User: The target is UPF0225 protein Jden_1581 from Actinomycetes: MTTPANRHLACPCGSSAPYIACCAPFHGHRATPLTPEQLMRSRYSAYTVGDIDYVRDTWHPDTRPDDLTLDDSLVWTRLRILDAPPVTGDTGYVTFRAHWRDGNARGSMTEQSRFVKVDGQWLYELGEVTQRVTT

The starting design is a 67-residue minibinder: SREEEAEGLFQYLLAMAYEYAKMTEEAKEAYFEFAETLVKYADEDIEKFLKEGKKAMDKFKSILANN

The two are predicted to dock like this:
Amino acid sequence: MTTPANRHLACPCGSSAPYIACCAPFHGHRATPLTPEQLMRSRYSAYTVGDIDYVRDTWHPDTRPDDLTLDDSLVWTRLRILDAPPVTGDTGYVTFRAHWRDGNARGSMTEQSRFVKVDGQWLYELGEVTQRVTT
Amino acid sequence: SREEEAEGLFQYLLAMAYEYAKMTEEAKEAYFEFAETLVKYADEDIEKFLKEGKKAMDKFKSILANN
């Protein structure tokens, strides 16, 4: 659900488009992500706007944590898609770098995430963090 | 179906989100108005949503083609 305050803001996912035109339709269930990259961006945005239900509902049930909560002590500040190769069958990968801030601390993480399509829906399955940087 | 047409308007909007940075300022404004129209009518009856949504989409496409 999109609030009036979010209508003019750029989407957190880094597309530079307004949130209402980018990830909000996924969060409001007006459209379903058609690619692993769309799903990855929409999940990142959901983390930043606090939509825990979207994060949970797009997580493969076999790998989803039982008691998912969002850590509101971190501020995710930037997402960069590093690689999003064409999917093969029902499996896809996205490699991304996400930047965060916690008070005066800053950092980033790079992860290769695996996505699987189950019953026509792309789901996040698991990821491998390939780099962490703290400054 | 009408529901598929409605999702199609959102899918077109979403596909163009990745082209937003390359748009002229006039096209960016039309794109924003297109998005606002879909949001404004999203919970109205589906015929009203489709009528207003397609009108906004066609306007955006016209501006995009001329810029």

Where do they meet?

Reply: The binder's first two helices cover a largely nonpolar target patch formed by Pro18, Ile20, Ala21, Cys22, Pro25 and Phe26, with target Arg7, Arg30 and Arg41 around it. All structures and binding effects here are computed estimates that experiments would have to confirm.

User: Does Leu13Phe improve binding over the starting design? Binder Leu13 rests against target Ala21.

Reply: No, predicted binding declines, so Leu13 stays. The variant has no reliable pose to inspect, but a rigid ring may fit this spot less well than leucine.

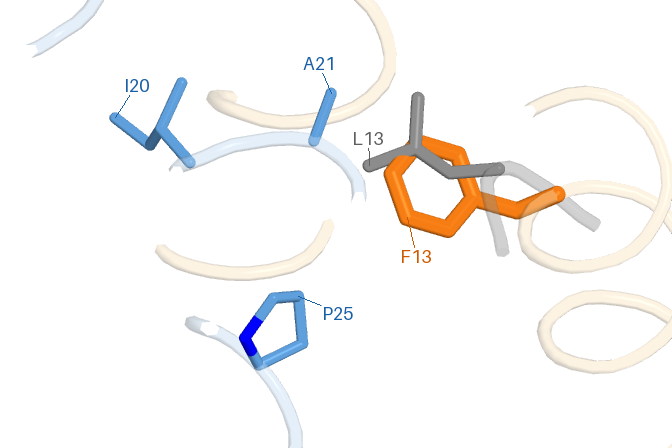
Leu13Phe is shown with the old side chain in gray, the new one in orange, and target Ile20, Ala21 and Pro25 in blue. These views use one predicted model apiece and draw its polar contacts as dashes; only those that persist from model to model count as bonds in the text.

User: What is the verdict on Phe10Trp? Binder Phe10 lies against target Pro25 and Arg30.

Reply: Very favourable; predicted binding rises sharply, and this variant becomes the current lead. Trp10 touches the same residues. A larger aromatic side chain with a polar group probably suits the flat, charged end of target Arg30 better.

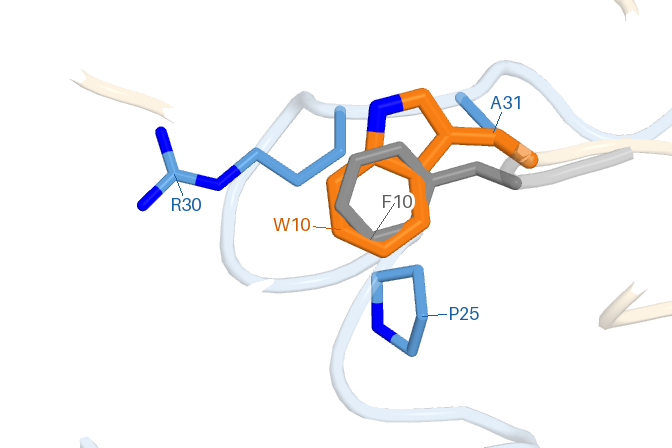
Phe10Trp is shown with target Pro25, Arg30 and Ala31.

User: How would Leu14Trp + Tyr31Asp change engagement? Binder Leu14 nestles among target Cys22, Pro25 and Phe26, while binder Tyr31, on the second helix, touches target Ala21 and hydrogen-bonds to its backbone.

Reply: It greatly weakens predicted engagement, leaving no dependable pose. Tryptophan may crowd the patch, and aspartate puts a charge against nonpolar surface, but their effects cannot be separated.

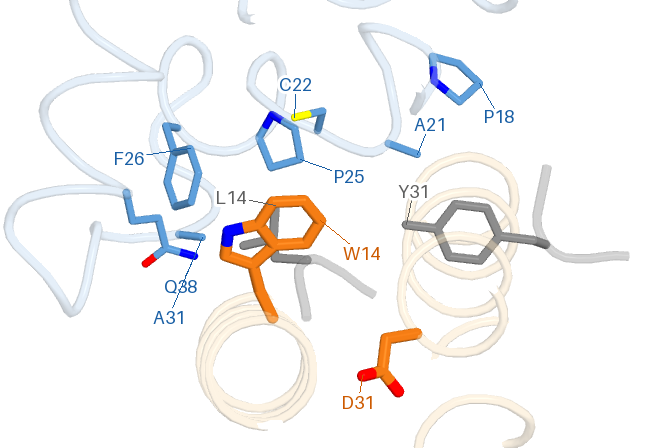
Leu14Trp + Tyr31Asp is shown with target Pro18, Ala21, Cys22, Pro25 and Phe26.

User: Does Leu13Gln + Leu14Ile favour or disfavour binding? These first-helix leucines together cover target Ala21, Cys22, Pro25 and Phe26.

Reply: It strongly disfavours binding in the prediction, and the binder's placement becomes uncertain. Glutamine's polarity, isoleucine's branching near the backbone, or both could disturb the nonpolar fit.

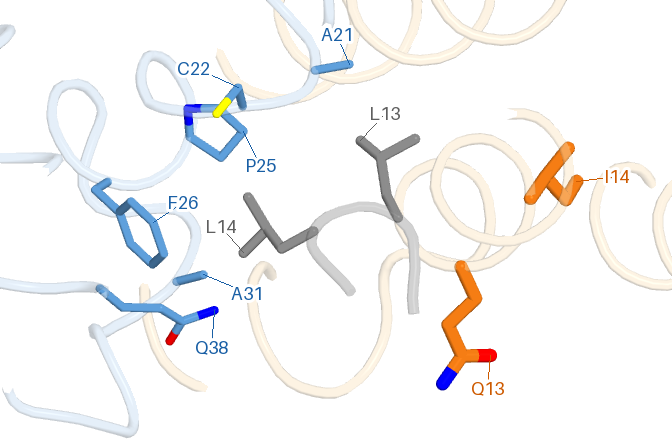
Leu13Gln + Leu14Ile is laid onto the earlier design's pose beside target Ala21, Cys22, Pro25 and Phe26.

User: Does Gln11Lys improve on the current lead? Binder Gln11 contacts target Leu34 and hydrogen-bonds to the backbone of target Thr32.

Reply: No, modelled binding declines. Lys11 still reaches target Leu34 but loses the hydrogen bond. That loss need not be the cause, since a positive charge may itself be unwelcome at an arginine-bordered site.

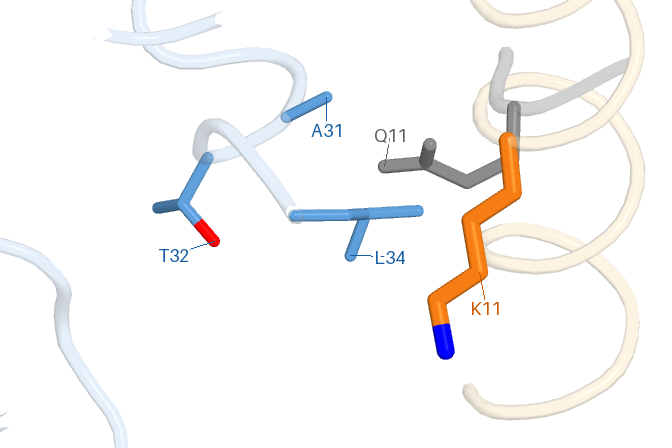
Gln11Lys is shown with target Ala31, Thr32 and Leu34.

User: What verdict would you give Tyr31Trp, which replaces the binder tyrosine that touches and hydrogen-bonds to target Ala21?

Reply: Very unfavourable; computed binding drops steeply. No trustworthy pose emerges, though the double ring may simply be too bulky here.

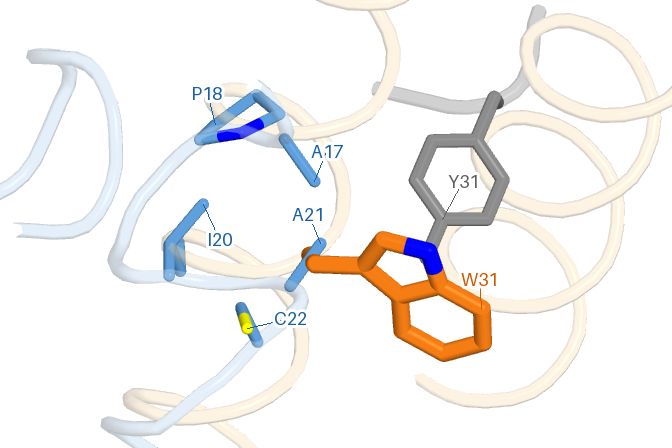
Tyr31Trp is laid onto the earlier design's pose beside target Ala17, Pro18, Ile20, Ala21 and Cys22.

User: How would Ala21Pro change engagement? The binder's own Ala21, late in the first helix, only grazes target Ser16.

Reply: It strengthens predicted engagement and joins Trp10 in the current lead. Pro21 brushes target Ser15 and Ser16, which hardly explains the gain. Proline restricts the backbone, so it may reshape the end of the helix helpfully.

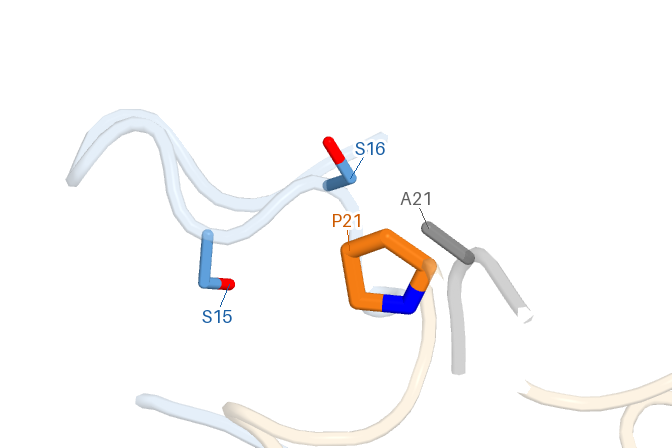
Ala21Pro is shown with target Ser15 and Ser16.

User: Comment on whether Leu14Pro + Lys54Arg favours binding. Binder Leu14 meets target Cys22, Pro25 and Phe26, while Lys54, on the binder's third helix, has no lasting target contact.

Reply: It favours predicted binding, and both substitutions enter the current lead. Pro14 keeps only target Phe26, and Arg54 makes no steady contact either. Binder Tyr31 loses its hydrogen bond but gains target Pro18, binder Gln11 reaches target Ala31, and binder Val39 meets target Ile20. Proline usually disrupts helices, yet here it may let the binder settle differently. Neither substitution can be credited alone.

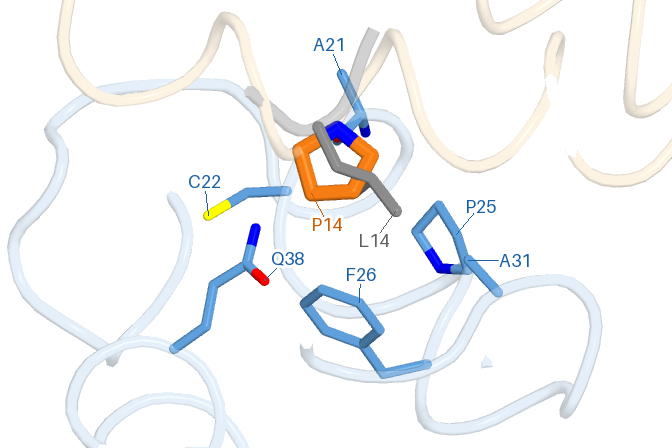
Leu14Pro is shown with target Ala21, Cys22, Pro25 and Phe26.

User: Does Phe32Tyr bind better than the current lead? Binder Phe32, on the second helix, touches target Arg7, His8, Pro18 and Ile20.

Reply: No, predicted binding is on a par, so Phe32 stays. Tyr32 adds a hydrogen bond to the backbone of target Arg7 but loses target His8, which may be an even trade.

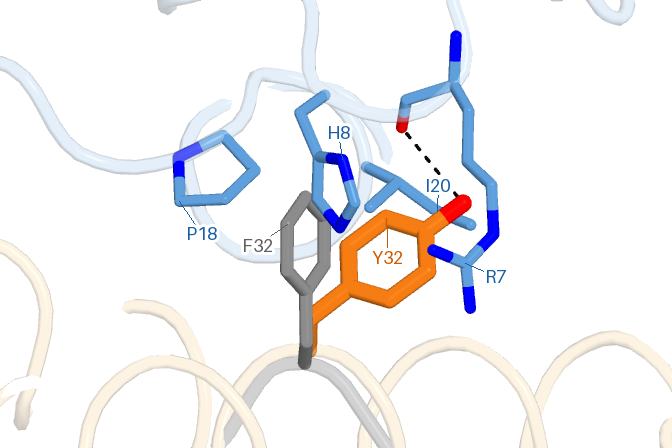
Phe32Tyr is shown with target Arg7, His8, Pro18 and Ile20.

User: What is the verdict on Ala17Gly + Glu36His? Binder Ala17 sits against target Cys22, and binder Glu36 forms a salt bridge with target Arg7.

Reply: Unfavourable; expected binding goes down. Gly17 only skims target Ser15 and Ala17, and His36 only skims target Arg7 and Ile20. Binder Tyr31 regains its hydrogen bond, while binder Val39 leaves target Ile20. Lost packing, glycine's flexibility or the missing charge pair could each be responsible.

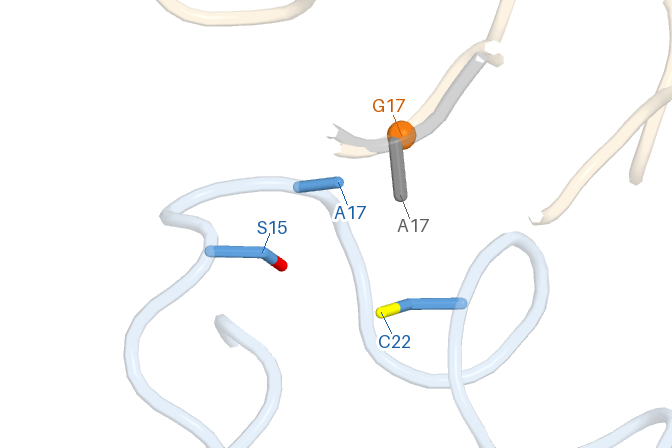
Ala17Gly is shown with target Ser15, Ala17 and Cys22.

User: How would Glu7Leu + Glu29Leu change engagement? Binder Glu7 now lightly touches target Arg30 and Thr32, and binder Glu29 forms a salt bridge with target Arg7.

Reply: It leaves modelled engagement about the same and is not kept. Leu7 grazes target Arg30 and Ala31, and Leu29 has no stable contact. The lost bridge may be dispensable because binder Glu36 can also pair with target Arg7.

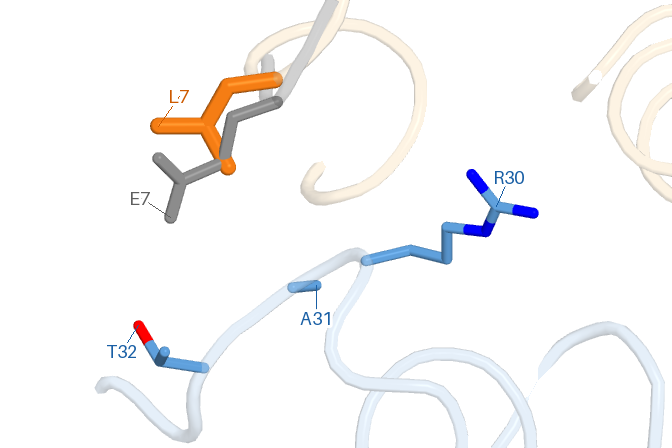
Glu7Leu is shown with target Arg30, Ala31 and Thr32.

User: Does Trp10Tyr favour or disfavour binding? Binder Trp10 leans on target Pro25 and Arg30.

Reply: It is predicted to do neither, so Trp10 stays. Tyr10 keeps target Arg30 but not Pro25, suggesting that an aromatic ring with a polar group beside the arginine is what matters most.

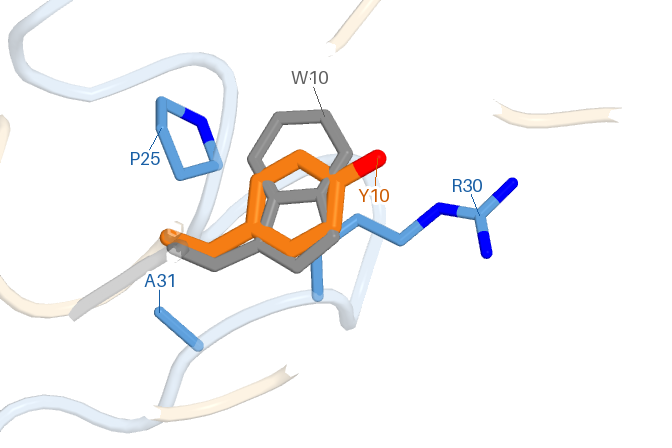
Trp10Tyr is shown with target Pro25, Arg30 and Ala31.

User: Does Gln11Ser improve on the current lead? Binder Gln11 now contacts target Ala31 and Leu34 and still bonds to the backbone of target Thr32.

Reply: No, computed binding is comparable, and Gln11 remains. Ser11 merely brushes target Ala31, so the hydrogen bond appears dispensable in this lead. Lysine's earlier penalty may therefore reflect its charge or length.

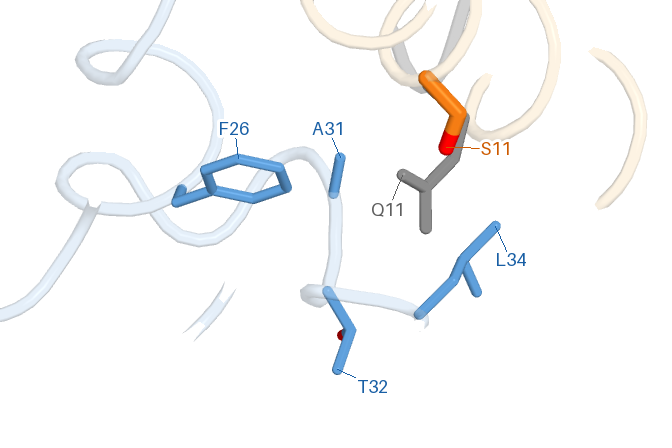
Gln11Ser is shown with target Phe26, Ala31, Thr32 and Leu34.

User: What verdict would you give Leu13Ala + Ala35Tyr? Both binder residues touch target Ala21, and Ala35, on the second helix, also meets target Ile20.

Reply: Very unfavourable; predicted binding falls sharply. Ala13 still touches target Ala21, while Tyr35 contacts target Ile20, Ala21 and Pro25 and hydrogen-bonds to that isoleucine's backbone. Target Pro25 now meets binder Pro14 instead of Trp10, and binder Val39 loses target Ile20. Despite its new contacts, tyrosine may displace its neighbours, though trimming Leu13 could also be costly.

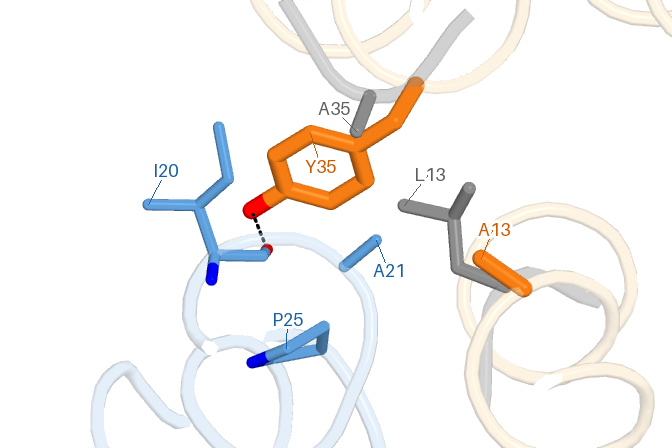
Leu13Ala + Ala35Tyr is shown with target Ile20, Ala21 and Pro25.

User: How would Phe32His change engagement? It replaces the binder ring that spans target Arg7, His8, Pro18 and Ile20.

Reply: It leaves predicted engagement essentially unchanged, so the current lead stands. His32 retains only target Pro18 and binder Val39 loses target Ile20, but binder Tyr18 gains target Glu37 and Gln38, which may compensate.

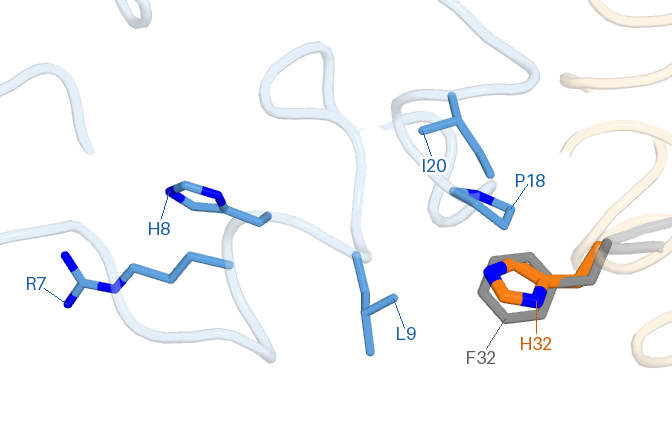
Phe32His is shown with target Arg7, His8, Leu9, Pro18 and Ile20.

User: Comment on whether Tyr31Phe favours binding. Binder Tyr31 now rests on target Pro18 and Ala21.

Reply: It neither helps nor hurts modelled binding, and Tyr31 stays. Phe31 keeps only target Ala21. Again binder Tyr18 gains target Glu37 and Gln38 as binder Val39 leaves target Ile20. The ring's hydroxyl seems unnecessary.

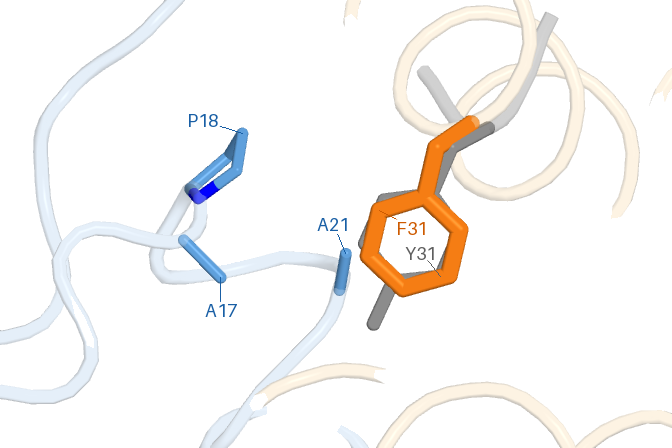
Tyr31Phe is shown with target Ala17, Pro18 and Ala21.

User: Does Tyr20Leu improve on the current lead? Binder Tyr20, on the first helix, lies along the target loop at Ser16, Ala17 and Pro18.

Reply: No, predicted binding declines. Both Leu20 and binder Tyr31 miss target Pro18, and binder Phe32 loses target His8 and Ile20. New contacts elsewhere, including a hydrogen bond from binder Glu36 to target His8, apparently do not make up for this. The tyrosine ring probably helps seat the neighbouring aromatics around the proline.

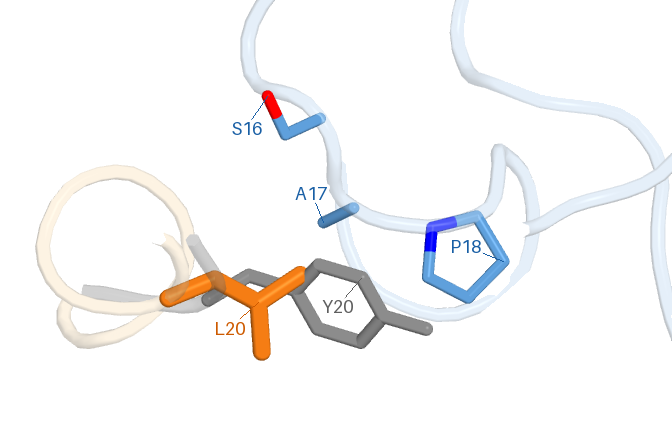
Tyr20Leu is shown with target Ser16, Ala17 and Pro18.

User: Which design is best overall?

Reply: The one carrying Phe10Trp + Leu14Pro + Ala21Pro + Lys54Arg. It has a confidently modelled interface and is predicted to bind far better than the start.

Its sequence is: SREEEAEGLWQYLPAMAYEYPKMTEEAKEAYFEFAETLVKYADEDIEKFLKEGRKAMDKFKSILANN

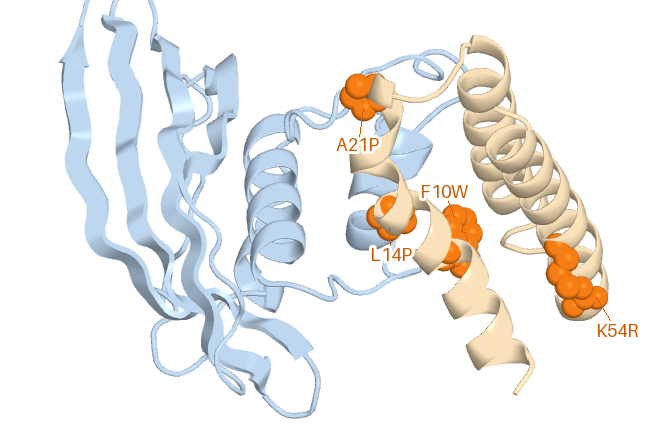
The final complex shows the target in pale blue and the binder in pale orange, with side chains that differ from the start as orange spheres.

User: What does this target want from a binder?

Reply: The predictions favour tryptophan or tyrosine at binder position 10, against target Arg30, and a cluster of rings around target Pro18. In that binder cluster, position 20 prefers tyrosine to leucine, 31 accepts tyrosine or phenylalanine, and 32 tolerates phenylalanine, tyrosine or histidine.

They also favour binder Pro21, and Pro14 together with Arg54. Binder Leu13, Ala17 and Ala35 cover the nonpolar centre, and Glu36 pairs with target Arg7, though the evidence for the last three comes from paired substitutions. Binder Tyr18 and Asp43 engage target Arg41 and Arg30 respectively but are untested, while positions 7, 11 and 29 allow some change.

On the binder, the predictions argue against phenylalanine at 13, tryptophan at 31 and lysine at 11. Less certainly, they discourage large rings at 14 or 35, glutamine at 13 and aspartate at 31. Close nonpolar fit appears to matter more here than added hydrogen bonds.